# Designing a minibinder for ubiquitin-related modifier 1

Target, ubiquitin-related modifier 1: MSLPVKLEFLTNSCKSGGLDVIFGGERYHKISLESNTDGSPVKLRDLIKYIVDNMIKDEKDINVFLENGTIRPGILTLINDTDWELEGEEEYELEAGDVIAFTSTLHGG

Starting binder: NLFEYLLSNLRLLNLYFHLFFRKNRKIYRRFKKEYKYLKKKGFSKKEIYKYLFKKYYKFFFKL

Predicted structure:
């Protein structure tokens, strides 16, 4: 059983060199996550691991996405247009058709 | 007006909140608590943002 999810990797409004560059310049992705073998819910942390393991090709680019083992504070992470900090962060339980957007906002407006 | 525009564009609203809340983590912790409470009570995202944005409005426009 698989869980279809849409990913968006967006840059800030004024500067290039954002997240889409480390993912081959493609802003929008459709992926399927595998269900956990023990039947537990698939969580946002599982998606983060998937992205790091399968979508970031160069280990040096991991630091563009992660800091201290989690998504960098300068990246706005939206779950269906809602700040992930409001939805439980890495503990959010993914649902089929969820749209997860990552926007680099460190110095953009 | 700007308030109504932001309510119709949750992505933009959340970007604005994120930029503001980097500097005001104490206020955001209160905002998060209230959001989660209202969500548990069954209010929609739009209703919750409308209420909380009005409540915290003065802090948002100091950026």
């Amino acid at each position: 059983m698989s869980l279809p999810v849409k990913l968006e990797f967006l840059t800030n409004s004024c500067k290039s060199g954002g997240l889409d560059v480390i993912f081959g310049g493609e802003r929008y992705h459709k992926i399927s996550l595998e269900s956990n073998t023990d039947g537990s819910p698939v969580k946002l942390r599982d998606l983060i691991k998937y992205i790091v393991d399968n979508m970031i090709k160069d280990e040096k680019d991991i630091n563009v996405f992660l800091e201290n083992g989690t998504i960098r504070p300068g990246i706005l992470t939206l779950i269906n247009d809602t700040d992930w900090e409001l939805e439980g962060e890495e503990e959010y339980e993914l649902e089929a058709g969820d749209v997860i957007a990552f926007t680099s906002t460190l110095h953009g407006g | 007006n700007l308030f109504e525009y932001l309510l119709s564009n949750l992505r933009l609203l959340n970007l604005y909140f994120h930029l503001f809340f980097r500097k005001n983590r104490k206020i955001y912790r209160r905002f998060k608590k209230e959001y989660k409470y209202l969500k548990k009570k069954g209010f929609s995202k739009k209703e919750i943002y409308k209420y909380l944005f009005k409540k915290y409005y003065k802090f948002f426009f100091k950026l």

All structures and outcomes here are model predictions, not experimental findings.

## Round 1

Problem: What do F21K in binder helix 2 and Y35F in helix 3 do?

Solution: The pair is superior by the score and becomes the running best. The start has no reliable pose; now K21 forms salt bridges with target D83 and E85, and F35 rests against target L86. Both pairings make chemical sense, but their contributions cannot be separated.

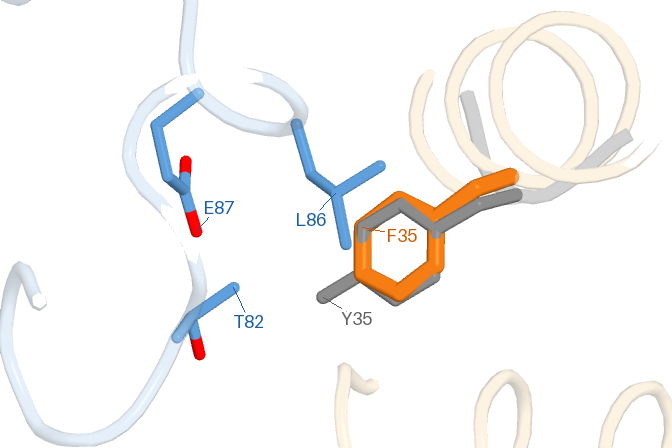
Y35F near target T82, L86 and E87, with the old side chain gray, the new orange and target residues blue. The close-ups each come from a single predicted structure, whose polar contacts are dashed; the text follows the consensus of the predictions, so the two can differ.

## Round 2

Problem: How do L10M and L13M fare in helix 2?

Solution: Superior by the score, both carry forward. Flexible M10 lies against target D81, which leucine only grazed; position 13 has no lasting contact either way. Binder Y49 gains a hydrogen bond to target D83's backbone, while binder L15 leaves target L76 and binder K45 loses its hydrogen bond to target T82.

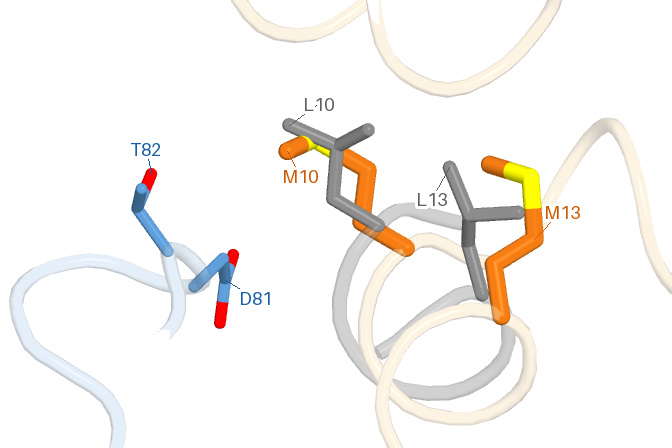
L10M and L13M with target D81 and T82.

## Round 3

Problem: What follows from N1S at the terminus, K36H in helix 3 and K54R in helix 4?

Solution: This design is superior by the score, so all three stay. Unlike lysine, H36 settles against target L86 and hydrogen-bonds to its backbone. That may explain the gain, since neither other position engages the target, before or after.

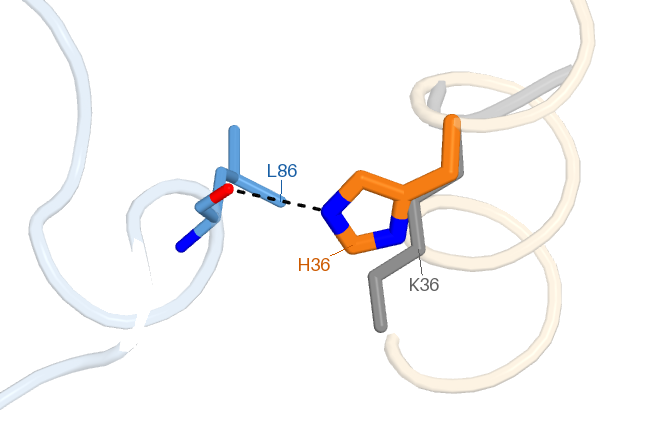
K36H beside target L86.

## Round 4

Problem: What if the binder takes R11N in helix 2 and F35L?

Solution: The result is far inferior by the score and is discarded. No reliable pose remains. Short, neutral asparagine cannot reproduce R11's salt bridges with target E8 and D81, and leucine offers target L86 less surface than phenylalanine. Either could be responsible.

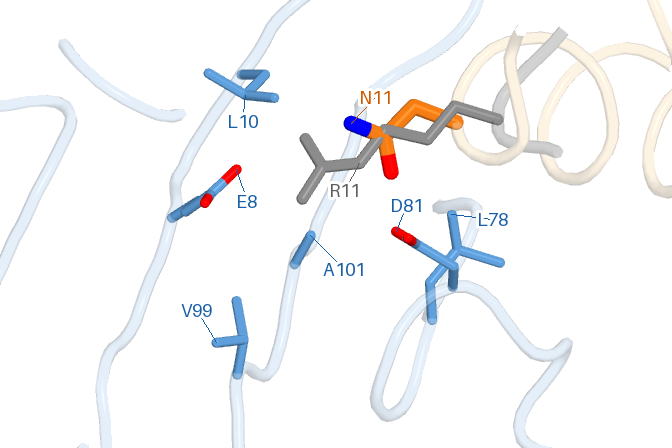
R11N overlaid on the earlier pose, near target E8 and D81.

## Round 5

Problem: How does helix 3 respond to F31M and F35N?

Solution: By the score, this pair is far inferior and is dropped. Both rings lay against target L86. With a flexible chain and a polar amide instead, the pose becomes uncertain, suggesting that this leucine favors aromatic cover.

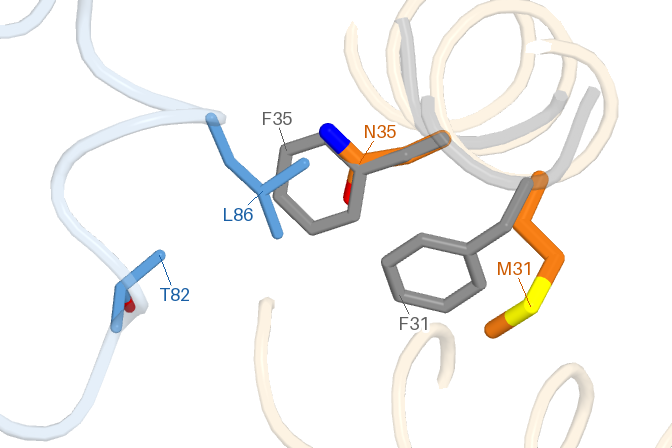
F35N and F31M near target T82 and L86.

## Round 6

Problem: What comes of H18W in helix 2 and Y49K in helix 4?

Solution: The variant is inferior by the score, so the running best stands. W18 adds target I75 to histidine's contacts but loses the hydrogen bond to target G74's backbone. K49 bonds to target D81's backbone instead of D83's, giving up tyrosine's packing on T82 and L86. Binder M10, R11 and N14 also lose contacts, which gains at K21 and R22 apparently fail to offset.

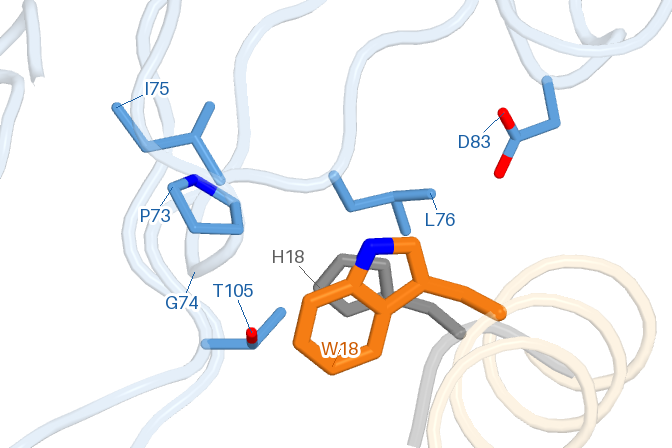
H18W among target G74, I75, L76 and T105.

## Round 7

Problem: Where do R25H and H36Q, both in helix 3, lead?

Solution: They are far inferior by the score and are left behind. The model no longer places the binder confidently. Shorter and mostly neutral, histidine probably cannot replace R25's salt bridge with target E85, while glutamine lacks the ring that met target L86.

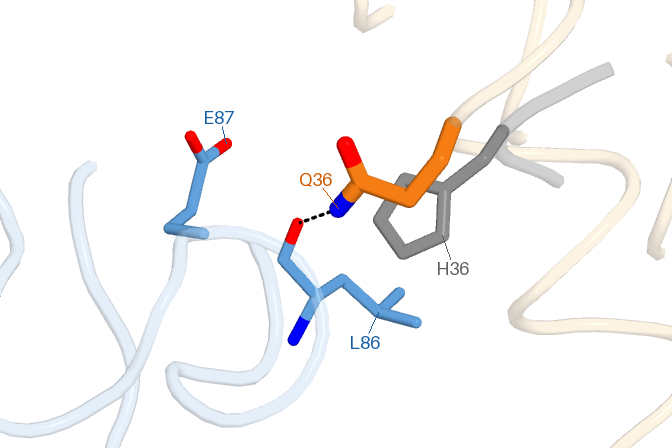
H36Q near target L86 and E87.

## Round 8

Problem: What happens with M10F and L15Y in helix 2, plus K45V in helix 4?

Solution: The trio proves far inferior by the score and is rejected. No dependable pose emerges. Rigid rings may crowd the places where M10 met target D81 and L15 met target N12. Valine also removes the charge behind K45's salt bridge with target E87.

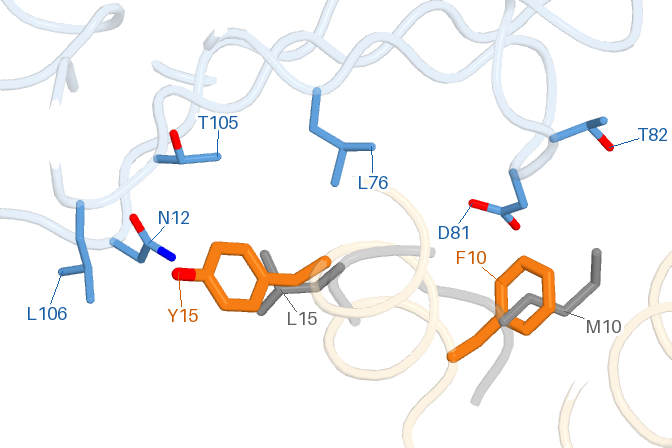
L15Y and M10F near target N12, L76 and D81.

## Round 9

Problem: What is the effect of L15K, L19Y and K21Y in helix 2?

Solution: Far inferior by the score, none is kept. The pose is unresolved. Tyrosine cannot make K21's salt bridges to target D83 and E85, a plausible cause. However, new charge near target N12 or extra bulk where L19 brushed target T105 could also matter.

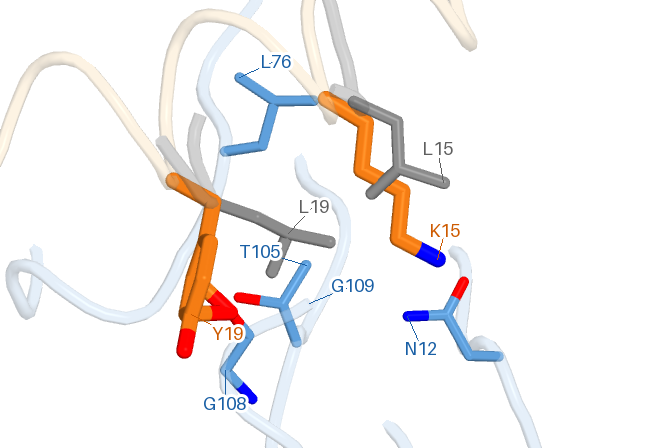
L15K and L19Y near target N12, L76 and T105.

## Round 10

Problem: How do K21M and H36M compare with the running best?

Solution: They are far inferior by the score and go no further. Placement is again uncertain. Methionine approaches lysine's length without its charge, suggesting that target D83 and E85 need more than packing. Losing H36's contacts with target L86 complicates that reading.

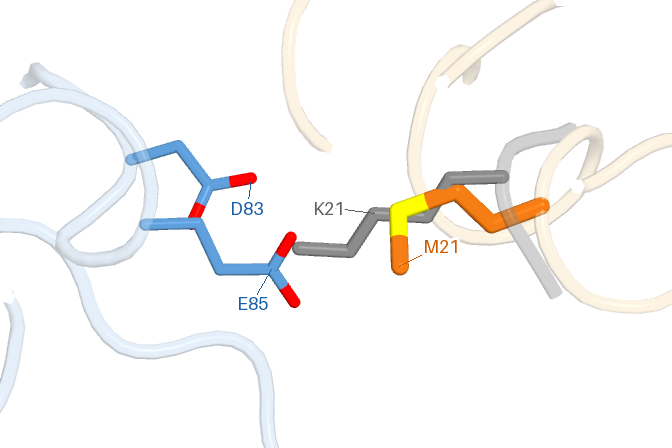
K21M beside target D83 and E85.

## Round 11

Problem: What about N14R in helix 2 with K45D?

Solution: The score marks this pair as far inferior, and it is set aside. It yields no trustworthy pose. Compact N14 fitted against target L76 and L78 and hydrogen-bonded to D81's backbone, where arginine may be too large. Aspartate at binder position 45 would probably repel target E87.

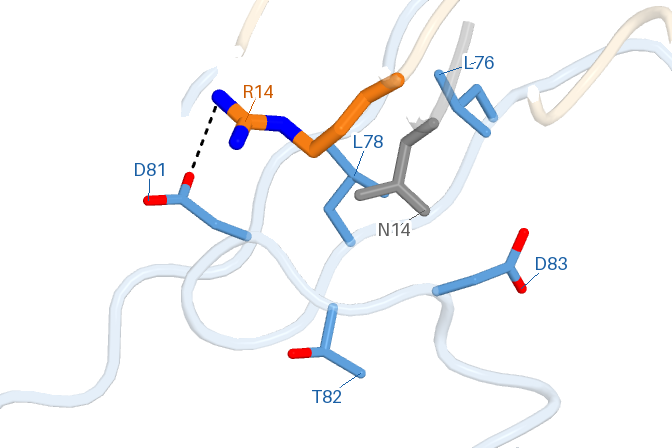
N14R among target L76, L78 and D81.

## Round 12

Problem: What results from L15M and R22Y in helix 2, with K32W in helix 3?

Solution: The running best stays, as this variant is far inferior by the score. The pose becomes unreliable. L15 touched target N12, R22 skimmed target P73, G74 and T105, and K32 lay against target L86. Added bulk or lost positive charge may hurt, but these contacts identify no clear cause.

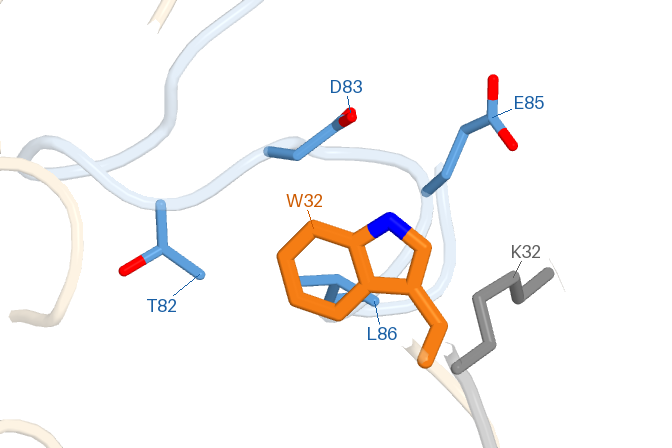
K32W overlaid on the earlier pose, near target E85 and L86.

## Round 13

Problem: How does the binder fare with L15I in helix 2, and K26R and Y28W in helix 3?

Solution: The combination is superior by the score and becomes the running best. Y28 hydrogen-bonded to target D83; W28 bonds to E85 instead and packs against E85 and L86, so its broad ring plausibly helps. I15 only grazes target N12 and L76, and position 26 stays unengaged. Binder H18 loses contact with target T105, and binder H36 loses its backbone hydrogen bond.

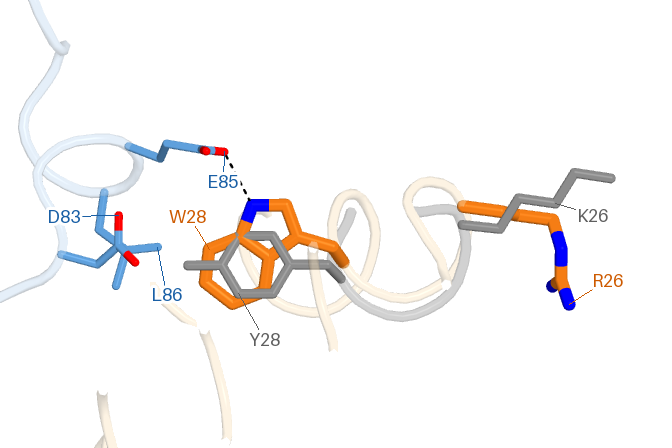
Y28W and K26R with target D83, E85 and L86.

## Round 14

Problem: What do F31H, F35M and Y49F do together?

Solution: By the score they are far inferior, and none carries forward. No convincing pose survives. All three original side chains touched target L86. H31 is more polar, M35 has no ring, and F49 lacks the hydroxyl for bonding to target D83's backbone, so several losses may combine.

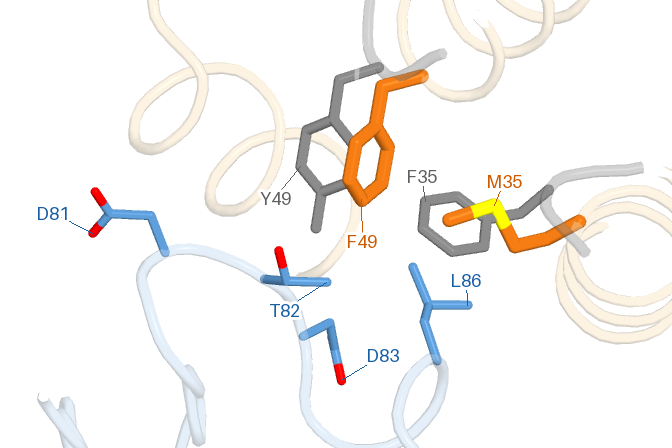
Y49F and F35M near target T82, D83 and L86.

## Round 15

Problem: What changes with H18F, Y37K in helix 3 and K50R in helix 4?

Solution: The design is about level by the score, leaving the running best in place. F18 trades the hydrogen bond to target G74 for added packing on I75 and T105. Binder K32 gains a salt bridge with target E85, while binder N14 leaves target L76. Positions 37 and 50 remain unengaged, and the exchanges seem to cancel.

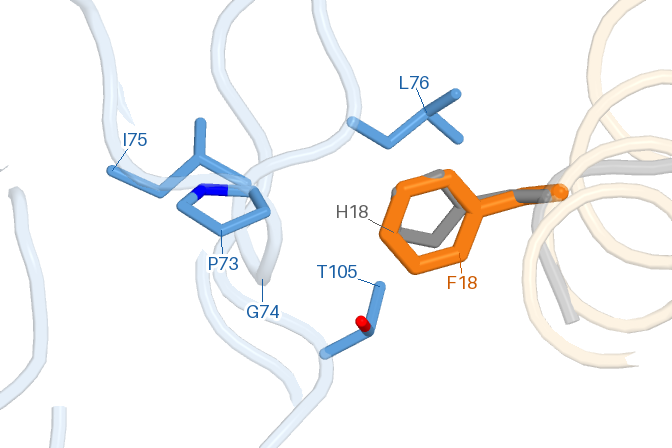
H18F among target G74, I75, L76 and T105.

## Round 16

Problem: How do R25L and F35P play out in helix 3?

Solution: This pair is far inferior by the score and is discarded. The binder has no assured pose. Leucine cannot form R25's salt bridge with target E85, and proline removes the ring against target L86 while probably distorting the helix.

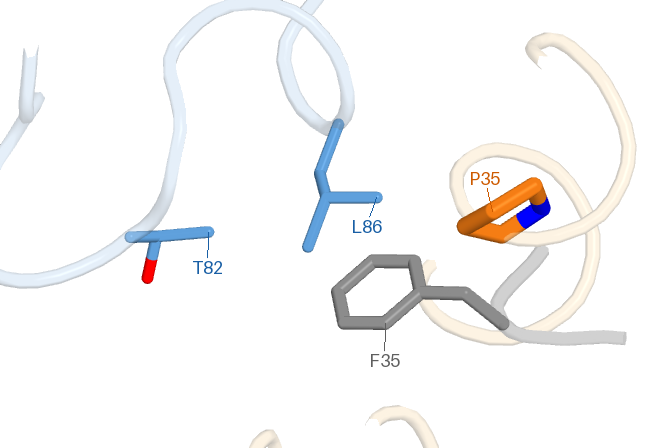
F35P near target T82 and L86.

## What this target wants

The overall best comes from round 13 and keeps the mutations of rounds 1, 2 and 3. It is far superior to the start by the score, with a confidently predicted interface.

Final binder: SLFEYLLSNMRLMNIYFHLFKRKNRRIWRRFKKEFHYLKKKGFSKKEIYKYLFRKYYKFFFKL

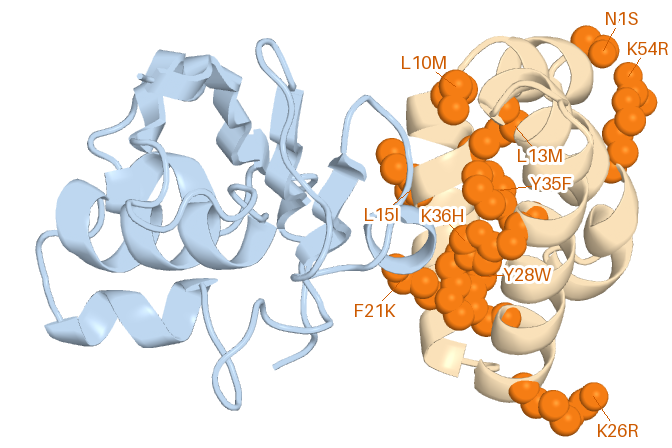
The final complex, with the target pale blue, the binder pale orange and side chains that differ from the start as orange spheres.

The predictions favor rings around target L86: binder W28, F31, F35, H36 and Y49, joined by K32's chain. They also favor long, positive side chains facing the target's acids: R11 for E8 and D81, K21 for D83 and E85, R25 for E85, and K45 for E87.

Binder N14 and Y49 add hydrogen bonds to the target's backbone, and flexible M10 covers target D81. Position 18 suits a modest ring against target G74 and L76, with phenylalanine apparently tolerated in place of histidine.

The predictions argue against removing those positive charges, replacing F31 or F35, or putting large side chains at binder positions 10 and 14. Because every round combines mutations, each single-position preference remains an inference.